# Nanobody substitutions against sirohydrochlorin cobaltochelatase

The target, sirohydrochlorin cobaltochelatase from Betaproteobacteria: MTGLILFAHGARDPRWAQPFRRLQMMLSEQQPQHQVALAYLELMSPRLPDAVAAMVAQGITHIDIAPMFLGVGAHMRDDFPAIMAELNIQYPHVELAVLPVLGESEELLQRIADWVMQGVKG

The starting nanobody: EVQLVESGGGVVQPGGSLRLSCAASGFPVREDQMAWYRQAAGIERELIASIQSSGPTIYVDSVKGRFTISRDNSENTMYLQMNSLRAEDTGLYYCARIQFFKKYKIYWGQGTLVTVSS

A model of the two together, with the target as the first chain:
């Protein structure tokens, strides 16, 4: 069994996470043999280390982390790598892999541009 | 071309000190997380120390207080100062660049051997 964690920023209002919960459901339907979870950088639970710990407790040894960020600010630029370093120290036998951040995907950017242009048609 | 070249390994008595160097080319050492990994005979590499692009450092418990990771941006070089060396510190030490966000990738040096023996 392989784990997939959608890693988002978080917000004070948990309704902020509704699009990510929808994405979690879509991925679970596409990949029923994967465990798909949400985790947050701050303000919401679970935090990334807690989500990893829960998957490891279920015997998962390979976890893909998908950062749900369009862009990366200075604090995220250091905070995420630091969290990953601590997790690699704590779980040296778990393979942790990281997908590109959303804003680094030219394919996604093109899809967003197309969607925006559909909205400006009158 | 990204290149990482370790140096400074050798044979040292228990309680001794060594300073490892990692000369980097093809990127500035301050740009990404840099790290030292250690591989003892018969086991997989383990992360022992990392330094974040903004400066904070992280260590595995077995080396805290004895090892110090640092970098010199003007020389484009990362260091590992190893003090109070123990027999269990024996191994091949790798410099690593860990790239996130665009693509998750670890770039490795060739390794430098540290032997702690009486």
């Amino acid at each position: 069994m392989t784990g997939l964690i959608l890693f988002a920023h978080g917000a004070r209002d948990p309704r902020w996470a509704q699009p990510f919960r929808r994405l979690q459901m879509m991925l679970s339907e596409q990949q029923p043999q994967h465990q798909v979870a949400l985790a947050y950088l701050e303000l919401m639970s679970p935090r990334l280390p807690d989500a990893v710990a829960a998957m490891v407790a279920q015997g998962i040894t390979h976890i893909d982390i998908a950062p749900m960020f369009l862009g990366v600010g200075a604090h995220m630029r250091d905070d995420f790598p630091a969290i990953m370093a601590e997790l690699n120290i704590q779980y040296p036998h778990v393979e942790l892999a990281v997908l590109p951040v959303l804003g680094e995907s030219e394919e996604l950017l093109q899809r967003i541009a197309d969607w925006v242009m559909q909205g400006v048609k009158g | 071309e990204v290149q990482l070249v370790e140096s400074g390994g050798g044979v040292v008595q228990p309680g001794g000190s060594l300073r490892l160097s990692c000369a980097a080319s093809g990127f500035p050492v301050r740009e990404d997380q840099m790290a030292w990994y250690r591989q003892a005979a018969g086991i997989e590499r383990e992360l022992i120390a990392s330094i974040q692009s903004s400066g904070p450092t992280i260590y595995v418990d077995s080396v805290k207080g004895r090892f110090t990771i640092s970098r010199d941006n003007s020389e484009n070089t990362m260091y590992l100062q190893m003090n109070s060396l123990r027999a269990e510190d024996t191994g091949l030490y790798y410099c690593a660049r860990i790239q996130f966000f665009k693509k998750y990738k670890i770039y490795w040096g060739q390794g430098t051997l540290v032997t702690v023996s009486s």

The site combines a helical stretch of the target, from M76 to I89, with a strand at L96 to V98 and the loop that follows it. Target V72 and E104 also take part. The nanobody's binding loops CDR1 and CDR2 and part of its framework face the helical stretch, while CDR3 reaches from there to the strand. Numbering is sequential along each chain and follows no antibody scheme.

All structures and binding outcomes here are computed, and none has been measured. Each variant is built on and compared with the template, meaning the best design so far.

## CDR1, CDR3 and a neighbor in CDR2

What does F100L do, given that the binder's F100 rests against target F80, P81, M84 and V98?

The variant is predicted to bind far more weakly, and it has no reliable modelled position on the target. Leucine is still hydrophobic, but it probably cannot fill this patch as a broad aromatic ring does.

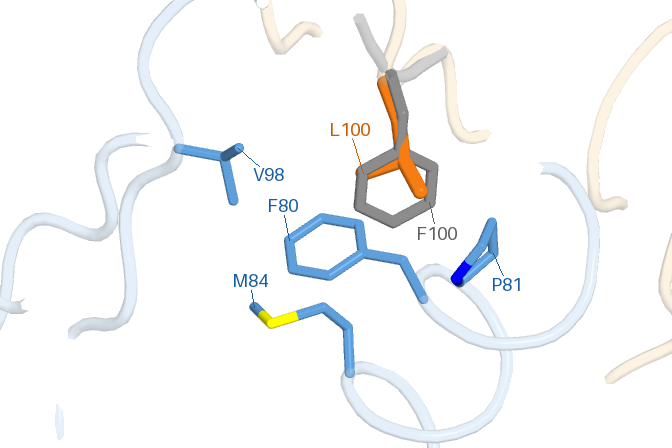
F100L is overlaid on the template's pose by target F80, P81, M84 and V98, with the old side chain gray, the new one orange and target residues blue. Each close-up shows one of several predicted models, with close polar atoms joined by dashes; some don't hold up in repeat predictions, and the text doesn't count them.

The binder's Q33 lies against target P81 and hydrogen bonds to its backbone. How does Q33L fare?

It is predicted to destabilize the complex greatly, leaving the binding geometry uncertain. Leucine's side chain cannot make that hydrogen bond, which this template may depend on.

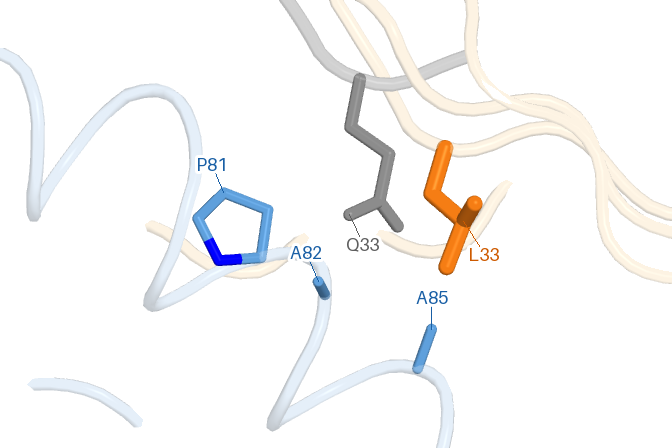
Q33L is shown with target P81, A82 and A85.

What about Y104L, where the binder's tyrosine covers A97 and V98 of the target strand?

This substitution is predicted to be strongly deleterious. No dependable pose emerges, but leucine plausibly gives up the ring's flat contact with the strand and offers no polar group in exchange.

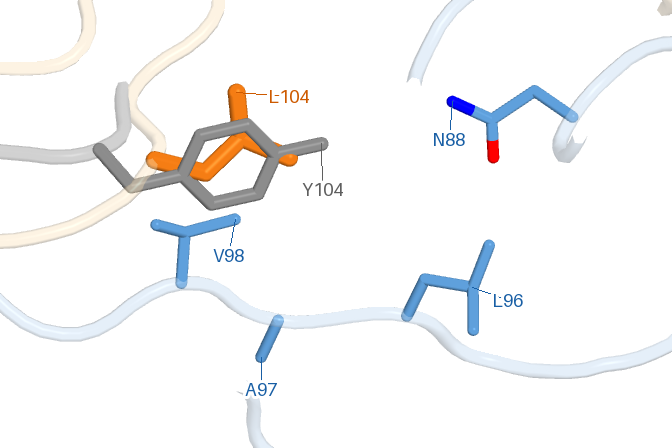
Y104L is overlaid on the template's pose near target N88, L96, A97 and V98.

The binder's I58 touches target A82 and E86. Its F101 sits among target V72, M76, R77, F80, P81 and V101, pairing backbone to backbone with the last. What follows from I58M/F101Y?

The pair is predicted to bind far worse and cannot be placed with confidence. Tyrosine's hydroxyl may be unwelcome in a largely nonpolar pocket, although the flexible methionine could also be responsible.

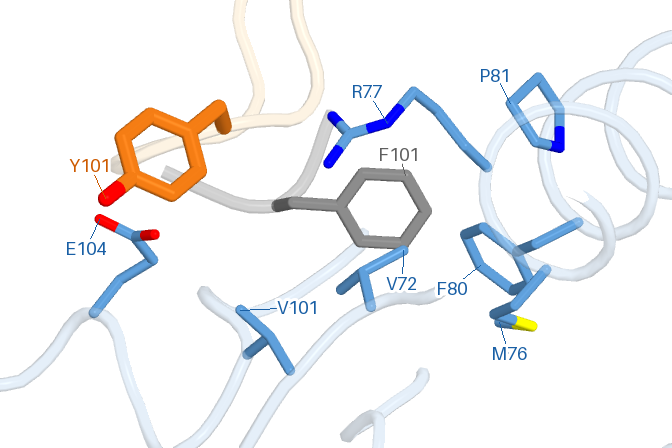
F101Y is laid onto the template's pose among target V72, M76, R77, F80 and V101.

How does K102I/Y104F affect the binder, whose K102 leans on target E104 while Y104 covers target A97 and V98?

It is predicted to diminish binding sharply, and the new contacts are unresolved. The variant loses both a positive charge beside an acidic residue and the tyrosine hydroxyl, and either loss might matter.

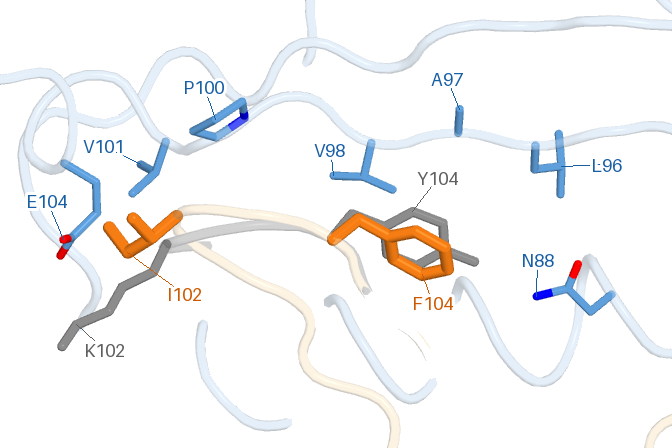
K102I/Y104F is laid onto the template's pose near target A97, V98, P100 and E104.

## The helical face and its pockets

The binder's P56, in CDR2, has no steady contact with the target. What happens with P56R?

The variant is predicted to bind more tightly and becomes the template. R56 reaches target A82 and forms a salt bridge with target E86. A long, positive side chain appears to suit this acidic face, adding contact from a previously idle position.

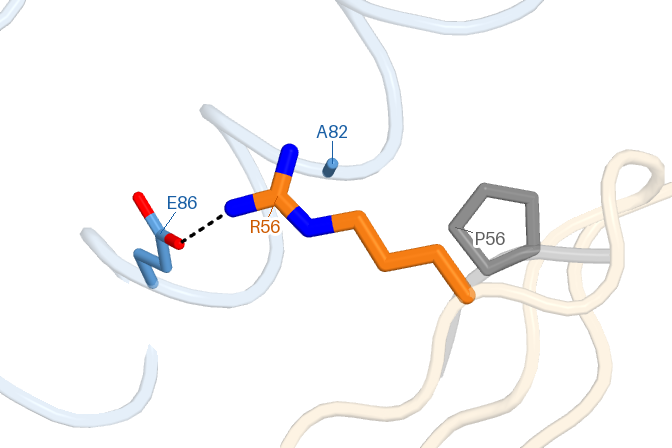
P56R is shown with target A82 and E86.

What does S53G/F100V do, when the binder's S53 only grazes target D78 and F100 fills the patch at target F80, P81, M84 and V98?

It is predicted to destabilize the complex severely, with no trustworthy pose. As with leucine, a smaller aliphatic residue at position 100 probably underfills the patch, though the glycine may contribute too.

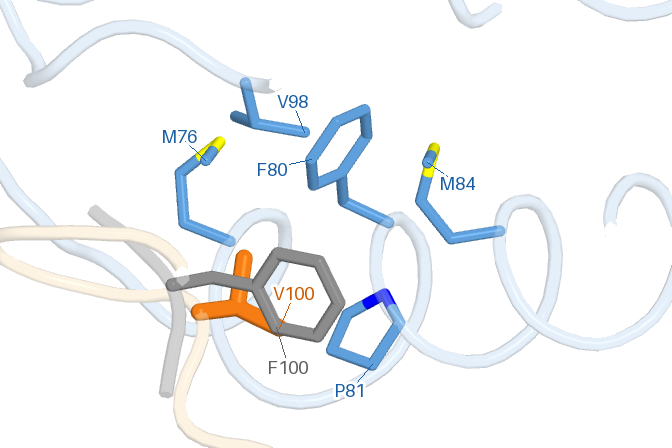
F100V is shown with target M76, F80, P81, M84 and V98.

The binder's R56 now meets target A82 and E86, and F101 occupies the pocket around target M76 and F80. How does R56F/F101D compare?

This variant is predicted to bind much more weakly, and its placement is uncertain. Phenylalanine cannot keep the salt bridge, and burying aspartate among nonpolar groups is usually costly. The two effects cannot be separated here.

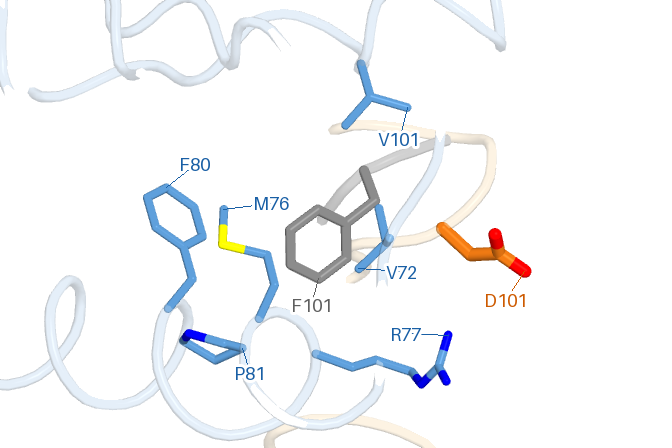
F101D is overlaid on the template's pose among target V72, M76, R77, F80, P81 and V101.

What of Q33I/I58W, which replaces the binder's hydrogen bond donor to target P81 and its contact with target A82 and E86?

The combination is predicted to be highly deleterious and yields no convincing arrangement of the two proteins. The lost hydrogen bond may matter, or tryptophan may be too bulky to lie against the helix.

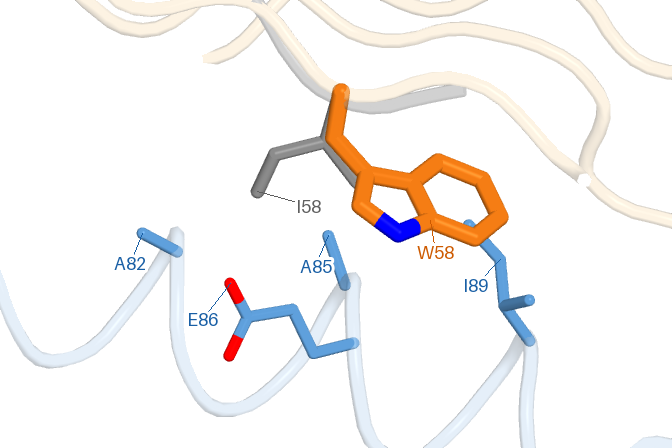
I58W is laid onto the template's pose by target A82, A85, E86 and I89.

## The edge of the strand

The binder's K103 makes no lasting target contact, while Y104 lies over target A97 and V98. What comes of K103G/Y104Q?

The pair is predicted to boost binding, and both substitutions join R56 in the template. Q104 rests on target V98, hydrogen bonds to the backbone of target L96 and V98, and also pairs its own backbone with that of V98. G103 brushes target V98, L99 and P100. Glutamine's amide seems suited to the strand's exposed backbone, and glycine may let the loop approach, but neither can be credited alone.

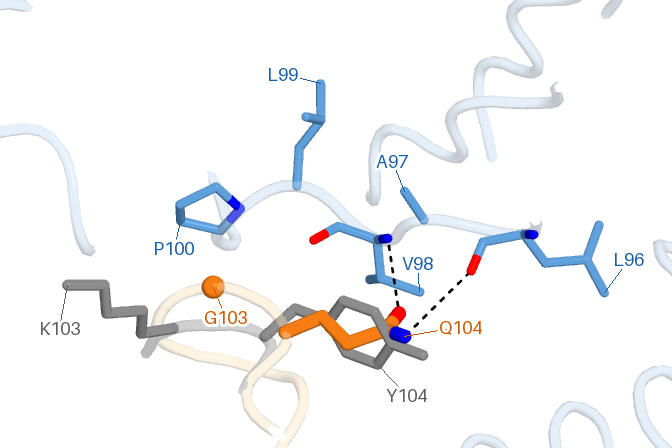
K103G/Y104Q is shown along target L96, A97, V98, L99 and P100.

## Around target D78 and P81

What does S54A change, given that the binder's S54 hydrogen bonds to target D78 through both side chain and backbone?

It is predicted to be roughly neutral, and the template keeps serine. A54 makes only glancing contact with target D78, which suggests that these hydrogen bonds add little overall, perhaps because water can replace them.

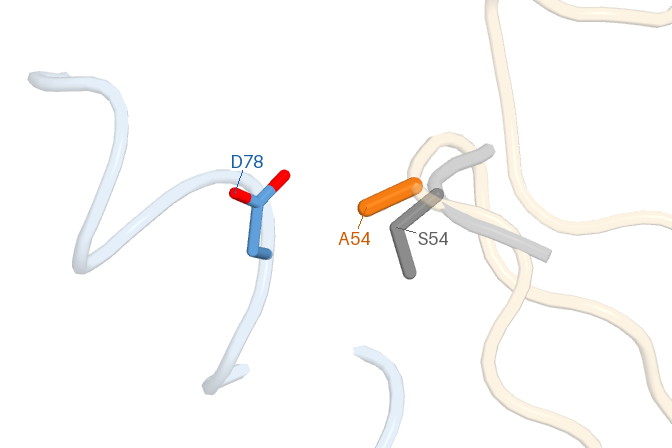
S54A is shown beside target D78.

The binder's Q33 still bonds to the backbone of target P81, and Q52 touches target A82. How does Q33L/Q52T fare?

Together they are predicted to stabilize the complex, and this variant becomes the template. L33 stays against target P81, while T52 keeps the contact with target A82 and adds a hydrogen bond to target D78. The binder's R56 also gains a salt bridge with target D79.

Q33L alone is predicted to be strongly deleterious in the starting design, so context evidently matters. The shorter threonine may let CDR2 settle in a way that offsets the lost bond, although the other substitutions carried forward could also help.

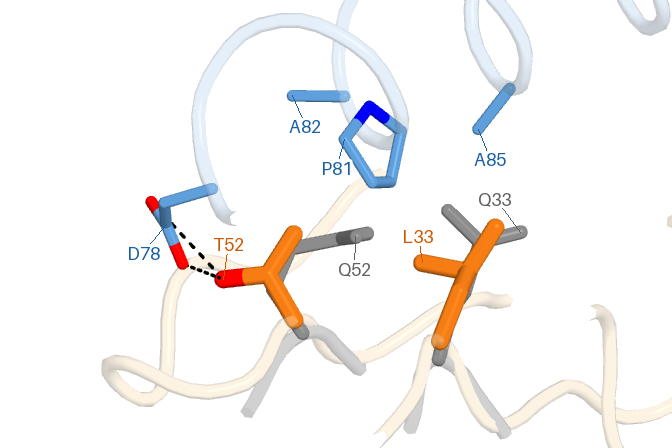
Q33L/Q52T is shown with target D78, P81, A82 and A85.

With the binder's L33 resting on target P81, what does L33Y do?

The variant is predicted to bind worse. Y33 touches the same proline, so the contacts do not explain the difference, though the larger ring may fit less comfortably.

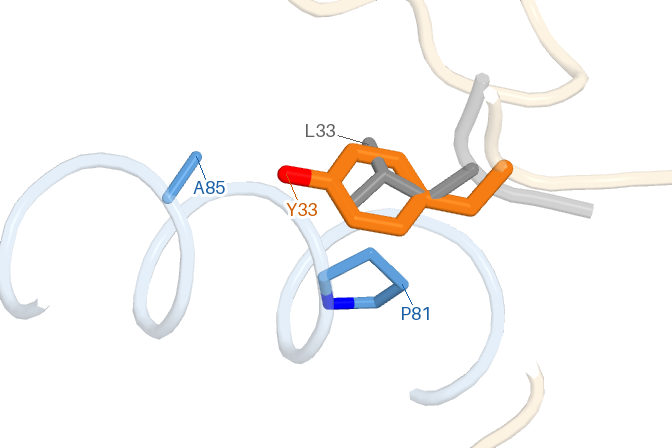
L33Y is shown with target P81 and A85.

## CDR2 and CDR3 across the site

The backbone of the binder's S53 bonds to target D78, and F101 contacts target V72, M76, R77, F80 and V101. What is the effect of S53N/F101M?

It is predicted to diminish binding. N53 keeps its backbone bond, as does M101 with target V101, but the methionine side chain lies against only target V72 and E104. The binder's Q104 also loses a hydrogen bond to the backbone of target V98. Poorer filling of the pocket is a likely cause, though the asparagine cannot be ruled out.

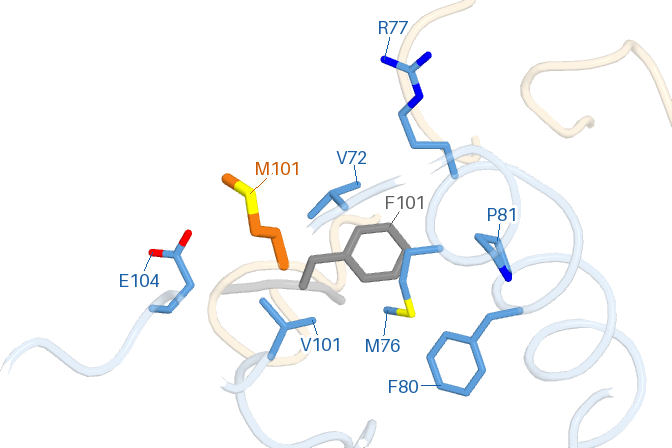
F101M is shown among target V72, M76, R77, F80, V101 and E104.

What about T52N/K102W, where the binder's T52 bonds to target D78 and touches target A82, and K102 meets target E104?

The variant is predicted to bind far more weakly, with no well-defined pose. Asparagine may not reproduce threonine's compact fit, and tryptophan puts bulk in place of a complementary charge. Either could be responsible.

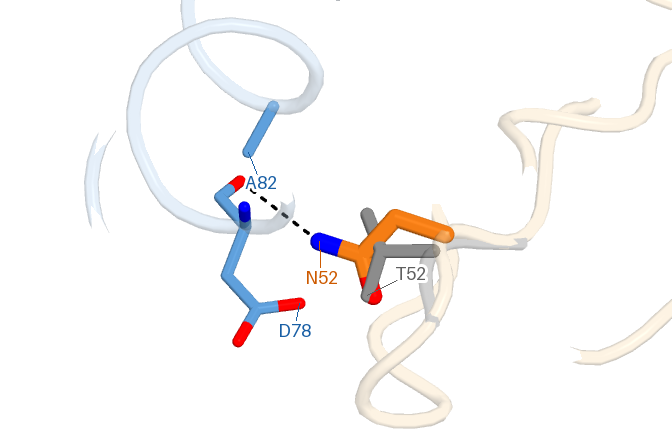
T52N is shown with target D78 and A82.

The binder's S53 and S54 both offer backbone hydrogen bonds to target D78, and S54 adds one from its hydroxyl. How does S53G/S54R compare?

It is predicted to bind about as well, so the template stays. Both backbone bonds persist, and R54 lies against target D78 without forming a salt bridge. This turn seems to tolerate quite different side chains.

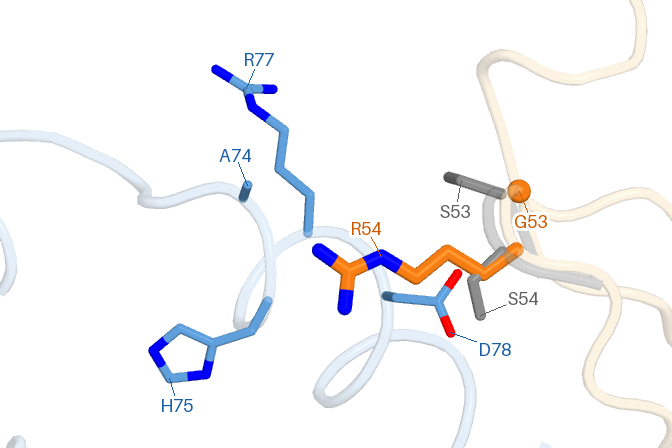
S53G/S54R is shown near target A74, H75, R77 and D78.

What does S50V/F100W do, when the binder's S50 only skims target A85 and F100 sits against target F80, P81, M84 and V98?

The pair is predicted to destabilize the complex greatly. V50 rests on target A85 and W100 keeps the same partners as phenylalanine, but contacts disappear elsewhere. The binder loses backbone bonds from S53 to target D78 and from Q104 to target V98, as well as K102's contact with target E104. Extra bulk at either position may push the binder out of alignment.

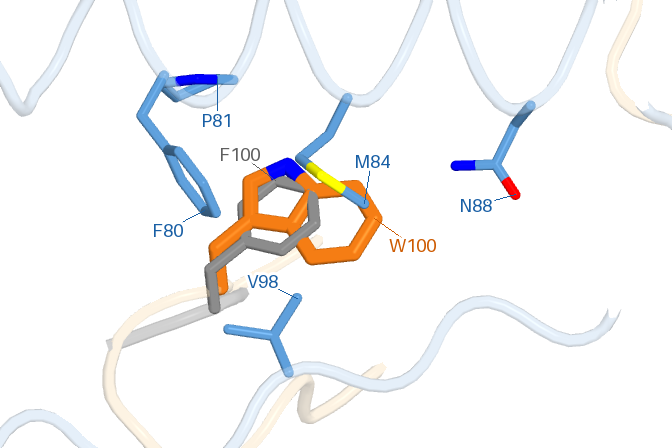
F100W is shown with target F80, P81, M84, N88 and V98.

The binder's Q104 hydrogen bonds along the backbone of target L96 and V98. What happens with Q104D?

This substitution is predicted to be deleterious. D104 touches target A97 and V98 and keeps a hydrogen bond to the latter's backbone, but the bond to target L96 and the backbone pairing are gone. The binder's F101 also loses contact with target R77. Aspartate is shorter and its charged side chain cannot donate hydrogen bonds, which probably makes it a poorer partner for the strand.

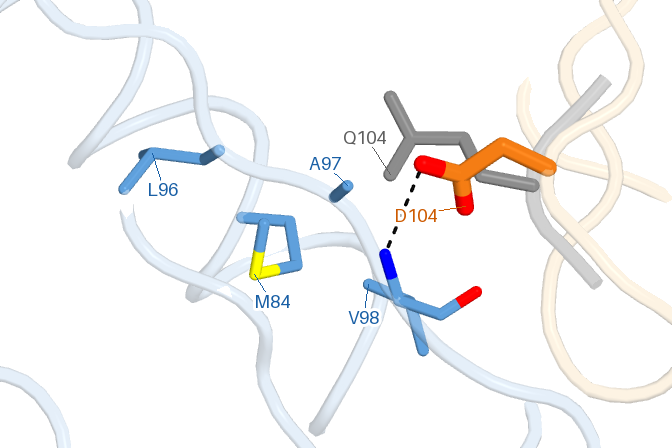
Q104D is shown with target M84, L96, A97 and V98.

## The whole interface

The best design overall carries Q33L/Q52T/P56R/K103G/Y104Q and is predicted to bind far more tightly than the starting nanobody, with a confidently modelled interface.

Its sequence: EVQLVESGGGVVQPGGSLRLSCAASGFPVREDLMAWYRQAAGIERELIASITSSGRTIYVDSVKGRFTISRDNSENTMYLQMNSLRAEDTGLYYCARIQFFKGQKIYWGQGTLVTVSS

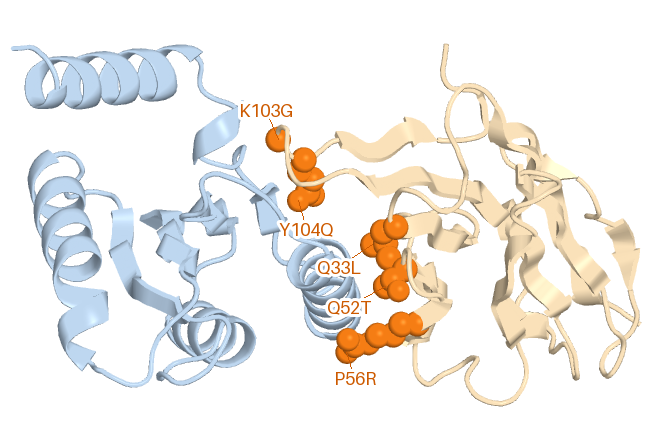
The final complex has the target in pale blue and the binder in pale orange, with side chains that differ from the start as orange spheres.

The predictions favor a hydrophobic center of two phenylalanines, with binder position 100 against target F80, P81, M84 and V98, and position 101 in the pocket by target V72 and M76. Every variant that alters either is predicted to bind worse, although only F100L tests such a substitution alone. Beside them, the favored binder keeps K102 near target E104 and combines G103 with Q104, whose amide can both donate and accept hydrogen bonds along the target strand.

On the helical face, the predictions favor an arginine at binder position 56, within reach of target E86 or, in the final design, D79. They also favor a small hydrogen bond donor, T52, at target D78, together with L33 on target P81. The binder's I58 and its framework residues L47 and V60 cover the helix from target A82 to I89, while binder positions 53 and 54 appear tolerant.

The predictions argue against shrinking the binder's central phenylalanines, putting charge or polar groups in their pockets, or placing leucine or aspartate at position 104. Variants with large aromatic residues at binder positions 33, 58 or 102, or with tryptophan at 100, are also disfavored, as is removing the Q33 hydrogen bond without support elsewhere in the interface.